Changing a nanobody against a mycobacterial HD domain protein

The target was an HD domain-containing protein from Mycobacteriales, possibly a single domain of it: MSSNDLHDEVEARLAPWQQQLGSDRAAYTNHVLRVLTLCDLLAADQQPRPSTREEFLTAAVLHDIGIWSAGSFDYLAPSCDQARAWLASIDRDDSTGLVVSMIDQHHKLRPAGPPHDPVEIFRRADAIDVERGLLGRFGISRGTYRDLAKRYPNHGFHRRLVSLAARRLRTHPTSPLPMLKW

The starting nanobody, numbered sequentially along its chain, was: QVQLVESGGGLVQAGDSLTLSCAASGRTLSIFVAGWFRQHPGKEREFVASINLRAGKTYYADSVKGRFTISRDDVKNMVYLQMNSLKPEDTAVYYCAAGYDPLRVTLAESYDYWGQGTQVTVSS

Folding the sequences together gives this model.
């Protein structure tokens, strides 16, 4: 799949959320594109590439969507609910277990499985992007991430995440990052 | 990036049948839903019928159930509206629409692309 095709597939899946995403749409779109590209890099020679698979497309597009659709930093369950509805609407209920696991476990602090497992690939890809590639983890050099970020710029995504965490801390001082899992 | 062109409208008698066609071109690969809306003189657009292009499920307004049938031809990138047992109250401009939201198929605002419209007039 070419980069233009990937962008089109991501935009198509984000379109239902355009109103809720509002000014955050560009930032989230590029986050999703970076995560999918990282999935392809982490999968090495696996075929088909993660970015061409509906499971990865759905998981990537919807994994953080609950931030906007539910208006909550407790967004994993709402994001999973949206993924179930989406998969049903495209006749892909067979993928629900995998996609829900990918979304539910993407902030897990310990491995979710072996390195080739889709849930672990997705977890690693999101972790690299949240860290802005600065830690050089999972075989993705800082230079590789820098080139990716030039192609898909941040557009304030990480500042938005910090802002949401800060607001959550004011309202839930003992649970500022409720999506984190051991 | 998707263009929609309707055809098949015209003047018919009450009780007649008519088939509307909608040709889609451009970047159609990721379109998930297509539908038909209509606009009566002086009124807002109203939902007529839609089809989920992935699951094949169809949806109809109560006023047209049993008389209208939506269908598609994926090879030709065509969507059709077969209108049977036409009534004078079916007189309207009919619009083809397409979009990306298969969850909200009856809402005009959830469709991203629209045709120019084709007039259907049903005389009594």
């Amino acid at each position: 799949m070419s980069s233009n095709d990937l962008h089109d597939e991501v935009e198509a899946r984000l379109a239902p959320w355009q109103q809720q995403l509002g000014s955050d749409r560009a930032a989230y779109t590029n986050h999703v594109l970076r995560v999918l590209t990282l999935c392809d890099l982490l999968a090495a020679d696996q075929q088909p590439r993660p970015s061409t698979r509906e499971e990865f497309l759905t998981a990537a597009v919807l994994h953080d969507i609950g931030i906007w659709s539910a208006g909550s930093f407790d967004y994993l369950a709402p994001s999973c609910d949206q993924a179930r509805a989406w998969l049903a609407s495209i006749d892909r209920d067979d993928s629900t277990g995998l996609v829900v696991s990918m979304i539910d476990q993407h902030h897990k602090l310990r491995p979710a499985g072996p390195p080739h497992d889709p849930v672990e690939i997705f977890r690693r890809a999101d972790a690299i992007d949240v860290e802005r590639g600065l830690l050089g983890r999972f075989g993705i050099s800082r230079g590789t991430y820098r080139d990716l970020a030039k192609r898909y710029p941040n557009h304030g995504f990480h500042r938005r995440l910090v802002s949401l965490a800060a607001r959550r801390l004011r309202t839930h001082p003992t649970s500022p990052l409720p999506m984190l899992k051991w | 990036q998707v263009q929609l062109v309707e055809s098949g409208g015209g003047l018919v008698q009450a009780g007649d049948s008519l088939t509307l066609s909608c040709a889609a071109s451009g970047r159609t690969l990721s379109i998930f839903v297509a539908g038909w809306f209509r606009q009566h003189p002086g009124k807002e657009r109203e939902f007529v019928a839609s089809i989920n292009l992935r699951a094949g499920k169809t949806y109809y307004a109560d006023s047209v159930k049993g008389r209208f049938t939506i269908s598609r031809d994926d090879v030709k990138n065509m969507v059709y509206l077969q209108m049977n047992s036409l009534k004078p109250e079916d007189t309207a401009v009919y619009y083809c629409a397409a979009g990306y939201d298969p969850l909200r198929v009856t809402l005009a605002e959830s469709y991203d692309y629209w045709g120019q419209g084709t007039q259907v007039t049903v005389s009594s």

Every structure and outcome here reflects a computed prediction of the interface, with nothing measured in a laboratory.

In round 1, the F32Y variant was compared with the starting design, and its predicted binding was judged worse. The change added a hydroxyl to an aromatic ring in the binder's CDR1. Neither design could be placed reliably on the target, so no contact could explain the loss. The start remained the running best.

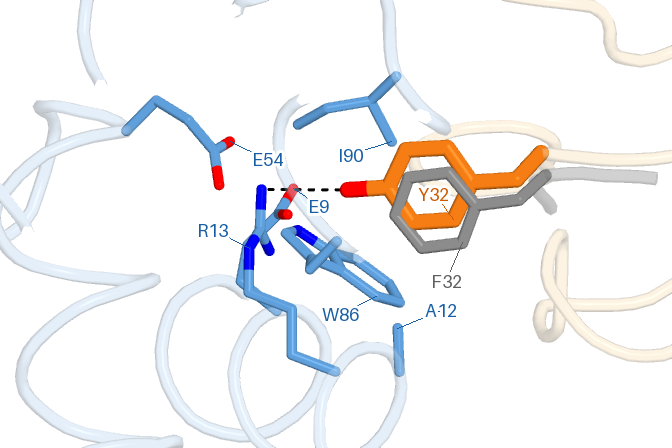
F32Y is shown near target E9, A12, R13, W86 and I90, with the old side chain gray, the new one orange and target residues blue. Throughout, dashed lines are the polar contacts of just the one model drawn; a bond that most other predictions lack is treated as absent in the text.

Binding-wise, the R27I/D101E/L103M variant of round 2 was predicted to be impaired. It removed a positive charge from CDR1 and, in CDR3, lengthened an acid and replaced a branched side chain with a flexible one. The placement stayed uncertain and the three effects could not be separated. None of the changes was kept.

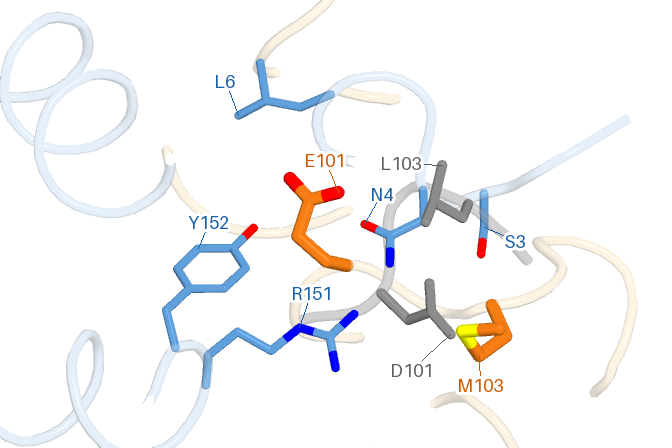
L103M and D101E are shown with target S3, N4, L6, R151 and Y152, the old binder laid onto the new pose.

The F32L change in round 3 seemed to hurt predicted binding. Leucine kept the position hydrophobic but gave up the flat ring. With tyrosine also ranking lower, this hinted at a preference for phenylalanine, though without a dependable pose the reason was unclear. F32 stayed.

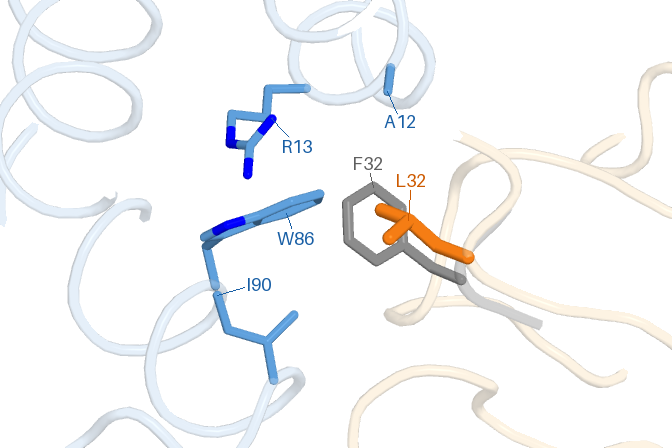
F32L is shown with target A12, R13, W86 and I90.

In round 4, the R27K/S30F/D101N mutant was expected to bind more avidly than the running best. A well-defined pose now emerged. In CDR1, K27 formed a salt bridge with target D8, and F30 lay against D5, D8 and E9 of the same helix. In CDR3, N101 rested on target P16, in the loop just beyond it.

A lysine suited that acidic stretch, although the arginine before it had also been positive. Removing the charge at 101 may have made it easier to sit against a nonpolar proline. Since the changes came together, none could take the credit alone, and all three were carried forward.

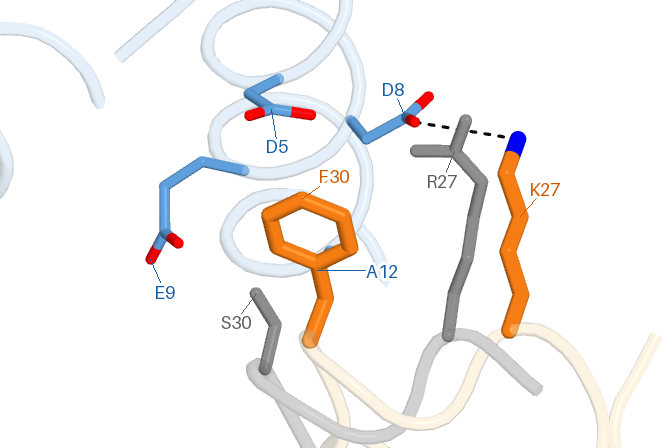
S30F and R27K are shown with target D5, D8, E9 and A12.

Round 5 set the N52S variant against this new running best, and its computed binding was judged better. In CDR2, serine made a hydrogen bond to the backbone of target S89, just as asparagine had. The differences lay elsewhere: binder F30 traded contact with D5 for A12, and binder R54 gave up a salt bridge with E9 and settled against I90. Perhaps the shorter side chain let the binder seat itself differently while keeping the hydrogen bond. S52 was kept.

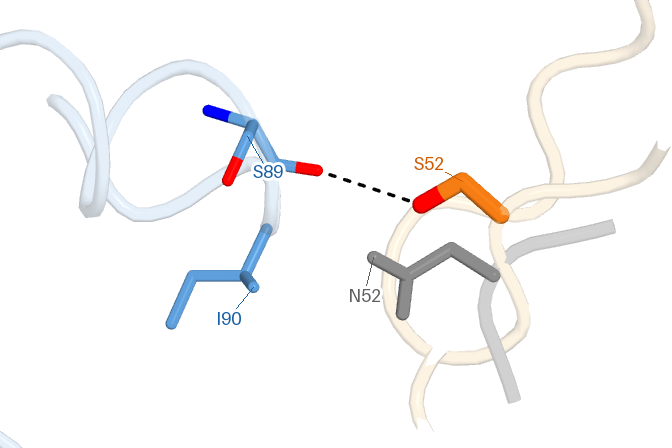
N52S is shown with target S89 and I90.

For the S52I/R54Y/L103D variant of round 6, modelled binding was severely impaired. The pose became unreliable. Isoleucine had no side-chain group to make the hydrogen bond of S52, and tyrosine removed the charge of R54, which had lain against target I90 and near R13. Aspartate put a charge where L103 had met the nonpolar target residues W17 and A85. Any of these could have been costly, and the set was discarded.

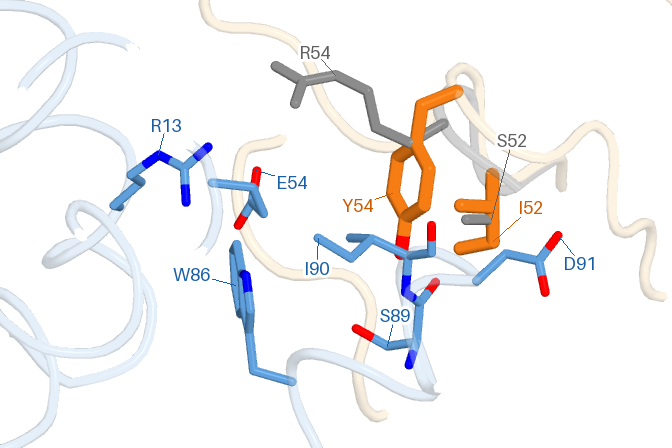
R54Y and S52I are shown with target R13, E54, W86, S89, I90 and D91, the variant laid onto the earlier design's pose.

The L29V change in round 7 seemed to do little to predicted binding. Neither leucine nor valine at this CDR1 position touched the target consistently, which fitted the tolerance for a slightly smaller hydrophobic residue. The running best kept L29.

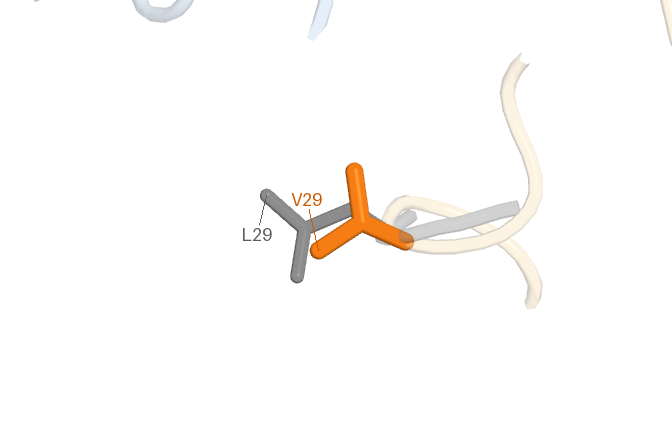
L29V is shown, with no target residue near enough to draw.

The N101R mutant of round 8 was expected to bind far less avidly than the running best. Asparagine had fitted against target P16, whereas with arginine the binder had no settled position. A long, charged side chain may have been hard to accommodate against that nonpolar ring. N101 was retained.

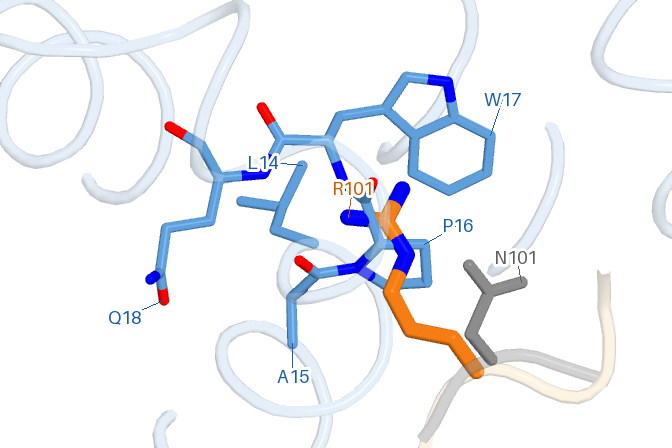
N101R is shown with target L14, A15, P16, W17 and Q18, the variant laid onto the earlier design's pose.

In round 9, the R54V variant was weighed against the running best, and its predicted binding was judged far worse. On paper the change had some appeal, since binder R54 touched hydrophobic I90 and sat close to the like charge of target R13. Yet valine left the pose undefined. Arginine's reach or its charge apparently mattered more than that repulsion, and it stayed.

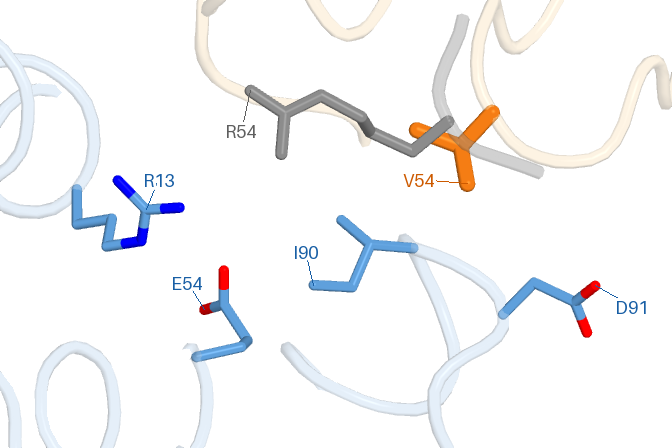
R54V is shown with target R13, E54, I90 and D91.

Predicted binding was heavily impaired in round 10, in the R54F/P102V/L103A variant. Besides losing the arginine, it altered two CDR3 residues: P102, which had rested on target W86 and S89, and L103, which had covered W17 and A85. Valine lacked proline's backbone constraint and alanine offered much less nonpolar surface. No reliable pose remained, and the damage could not be apportioned. All three changes were dropped.

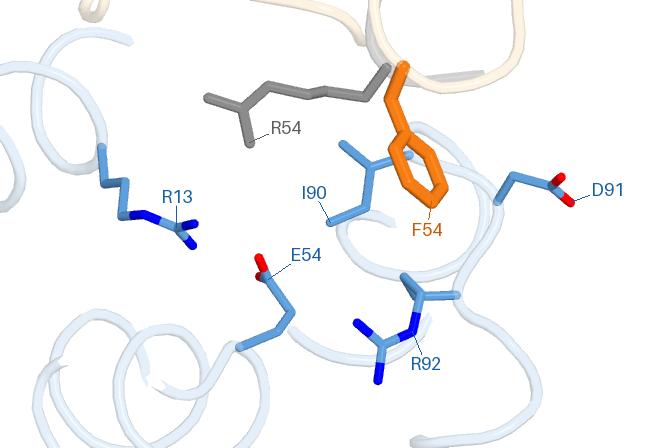
R54F is shown with target R13, E54, I90, D91 and R92, the variant laid onto the earlier design's pose.

The F30S change in round 11 appeared to make little difference to computed binding. Phenylalanine had lain across target D8, E9 and A12, while serine made a hydrogen bond to E9. Elsewhere, binder L103 gained contact with S89 and binder A55 lost contact with I90. A polar bond may have compensated for the lost packing on this acidic surface. As this restored the original residue, it also suggested that the gain in round 4 had not depended on F30. The running best nevertheless kept its phenylalanine.

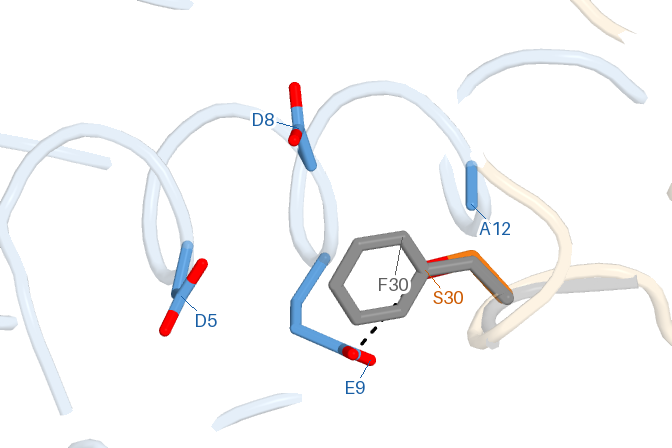
F30S is shown with target D5, D8, E9 and A12.

In round 12, the R54K mutant was expected to bind about as well as the running best. Lysine kept the contact with target I90 and no longer sat close to R13, though that relief brought no clear benefit. Unlike valine, it shared arginine's long stem and positive tip, so one or both seemed important. R54 remained.

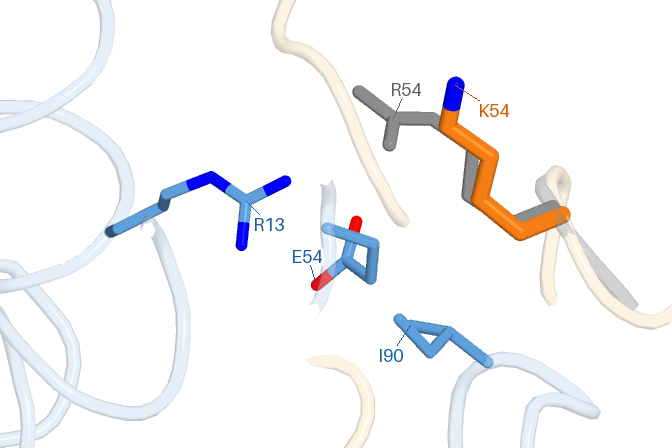
R54K is shown with target R13, E54 and I90.

Round 13 compared the R54F variant with the running best, and its modelled binding was judged far worse. A ring could in principle have packed against target I90, but the model could no longer place the binder with confidence. Bulk evidently did not substitute for a basic side chain, and this change alone was enough to produce the kind of loss seen in round 10. It was rejected.

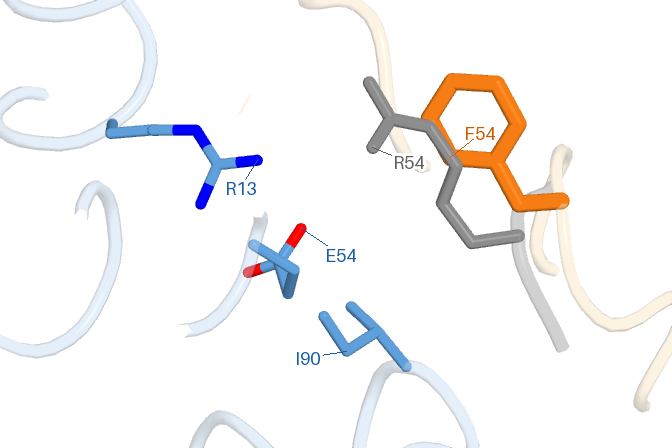
R54F is shown with target R13, E54 and I90, the variant laid onto the earlier design's pose.

Binding-wise, the R54L variant of round 14 was predicted to be greatly impaired. The arginine's contact with I90 again gave way to an uncertain pose. Small, medium and aromatic hydrophobic residues had now all fared badly here, while both basic residues held the interface. The likeliest inference was that a positive charge on a flexible stem suited the neighborhood, which included the acidic target residues E9, E54 and D91. R54 was left in place.

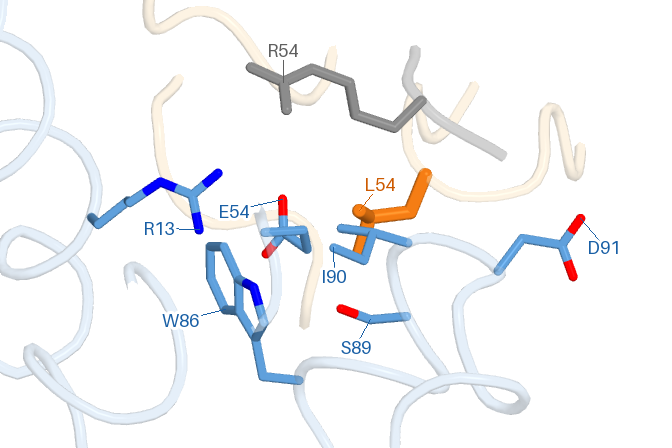
R54L is shown with target R13, E54, W86, S89, I90 and D91, the variant laid onto the earlier design's pose.

The N101T change in round 15 seemed to hurt predicted binding badly. The contact with target P16 disappeared along with any dependable pose. Threonine is small and neutral, so size and charge could not explain both this result and that of arginine. Asparagine's particular shape or backbone preferences may have supported the CDR3 loop, but the contacts did not settle this. N101 stayed.

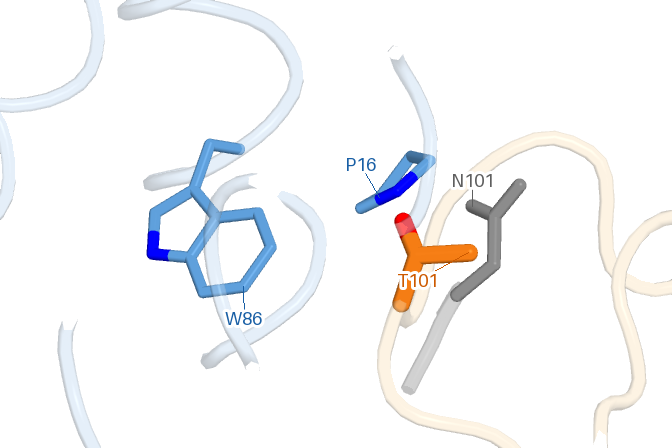
N101T is shown with target P16 and W86.

In round 16, the I31L mutant was expected to bind far more avidly than the running best. Neither residue at this CDR1 position made lasting contact with the target, but the interface shifted around it. Binder F30 moved from A12 back to D5, and binder F32 gained contact with A12. Binder R54 left I90 and regained its salt bridge with E9, while S52 lost its hydrogen bond to S89. Moving the side chain's branch away from the backbone may have let CDR1 adopt a better-fitting shape, an indirect effect that the contacts could only suggest. L31 was kept.

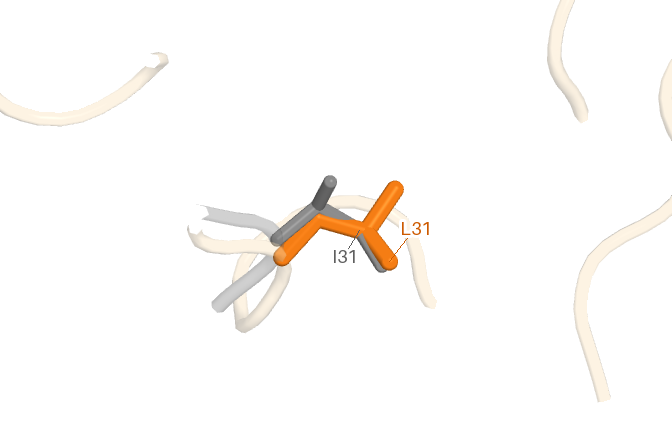
I31L is shown, with no target residue near enough to draw.

The best design overall was therefore R27K/S30F/I31L/N52S/D101N, which had a confident modelled interface and was predicted to bind far better than the start: QVQLVESGGGLVQAGDSLTLSCAASGKTLFLFVAGWFRQHPGKEREFVASISLRAGKTYYADSVKGRFTISRDDVKNMVYLQMNSLKPEDTAVYYCAAGYNPLRVTLAESYDYWGQGTQVTVSS

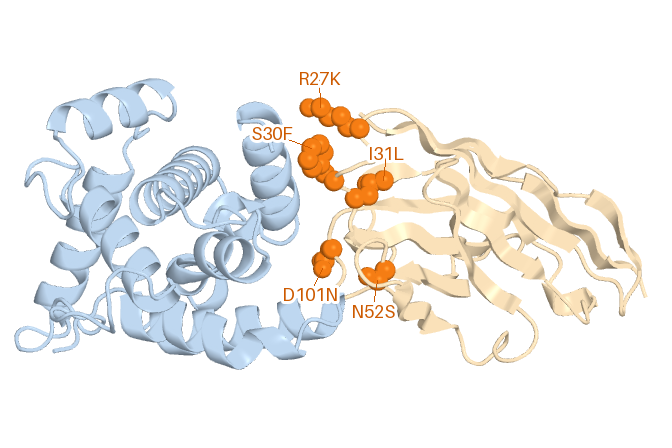
The whole final complex is shown with the target pale blue, the binder pale orange and the side chains that differ from the start as orange spheres.

Taken together, the predictions favored a binder that covered a largely nonpolar patch across two target helices and a neighboring loop. Binder F32 met A12, R13, W86 and I90, and A55 also touched I90. In CDR3, Y100 lay on A12 and A15, N101 on P16, P102 on W86 and S89, and L103 on W17, A85 and W86. Asparagine was strongly preferred to the single replacements tried at 101, and phenylalanine was preferred at 32, though only tested while the pose was uncertain. P102 and L103 were changed only in combinations, and A55 and Y100 never, so the case for them rested mainly on their contacts.

Along the target's acidic edge, the predictions favored long basic side chains, with K27 pairing with D8 and R54 with E9, and lysine an acceptable alternative at 54 when it was tried. Position 30 accepted either a ring or a small hydrogen-bonding residue. Leucine at 31 and serine at 52 were favored although neither held a steady target contact in the end. The changes to avoid were hydrophobic residues at 54, arginine or threonine at 101 and, more tentatively, tyrosine or leucine at 32 and loss of the nonpolar side chain at 103.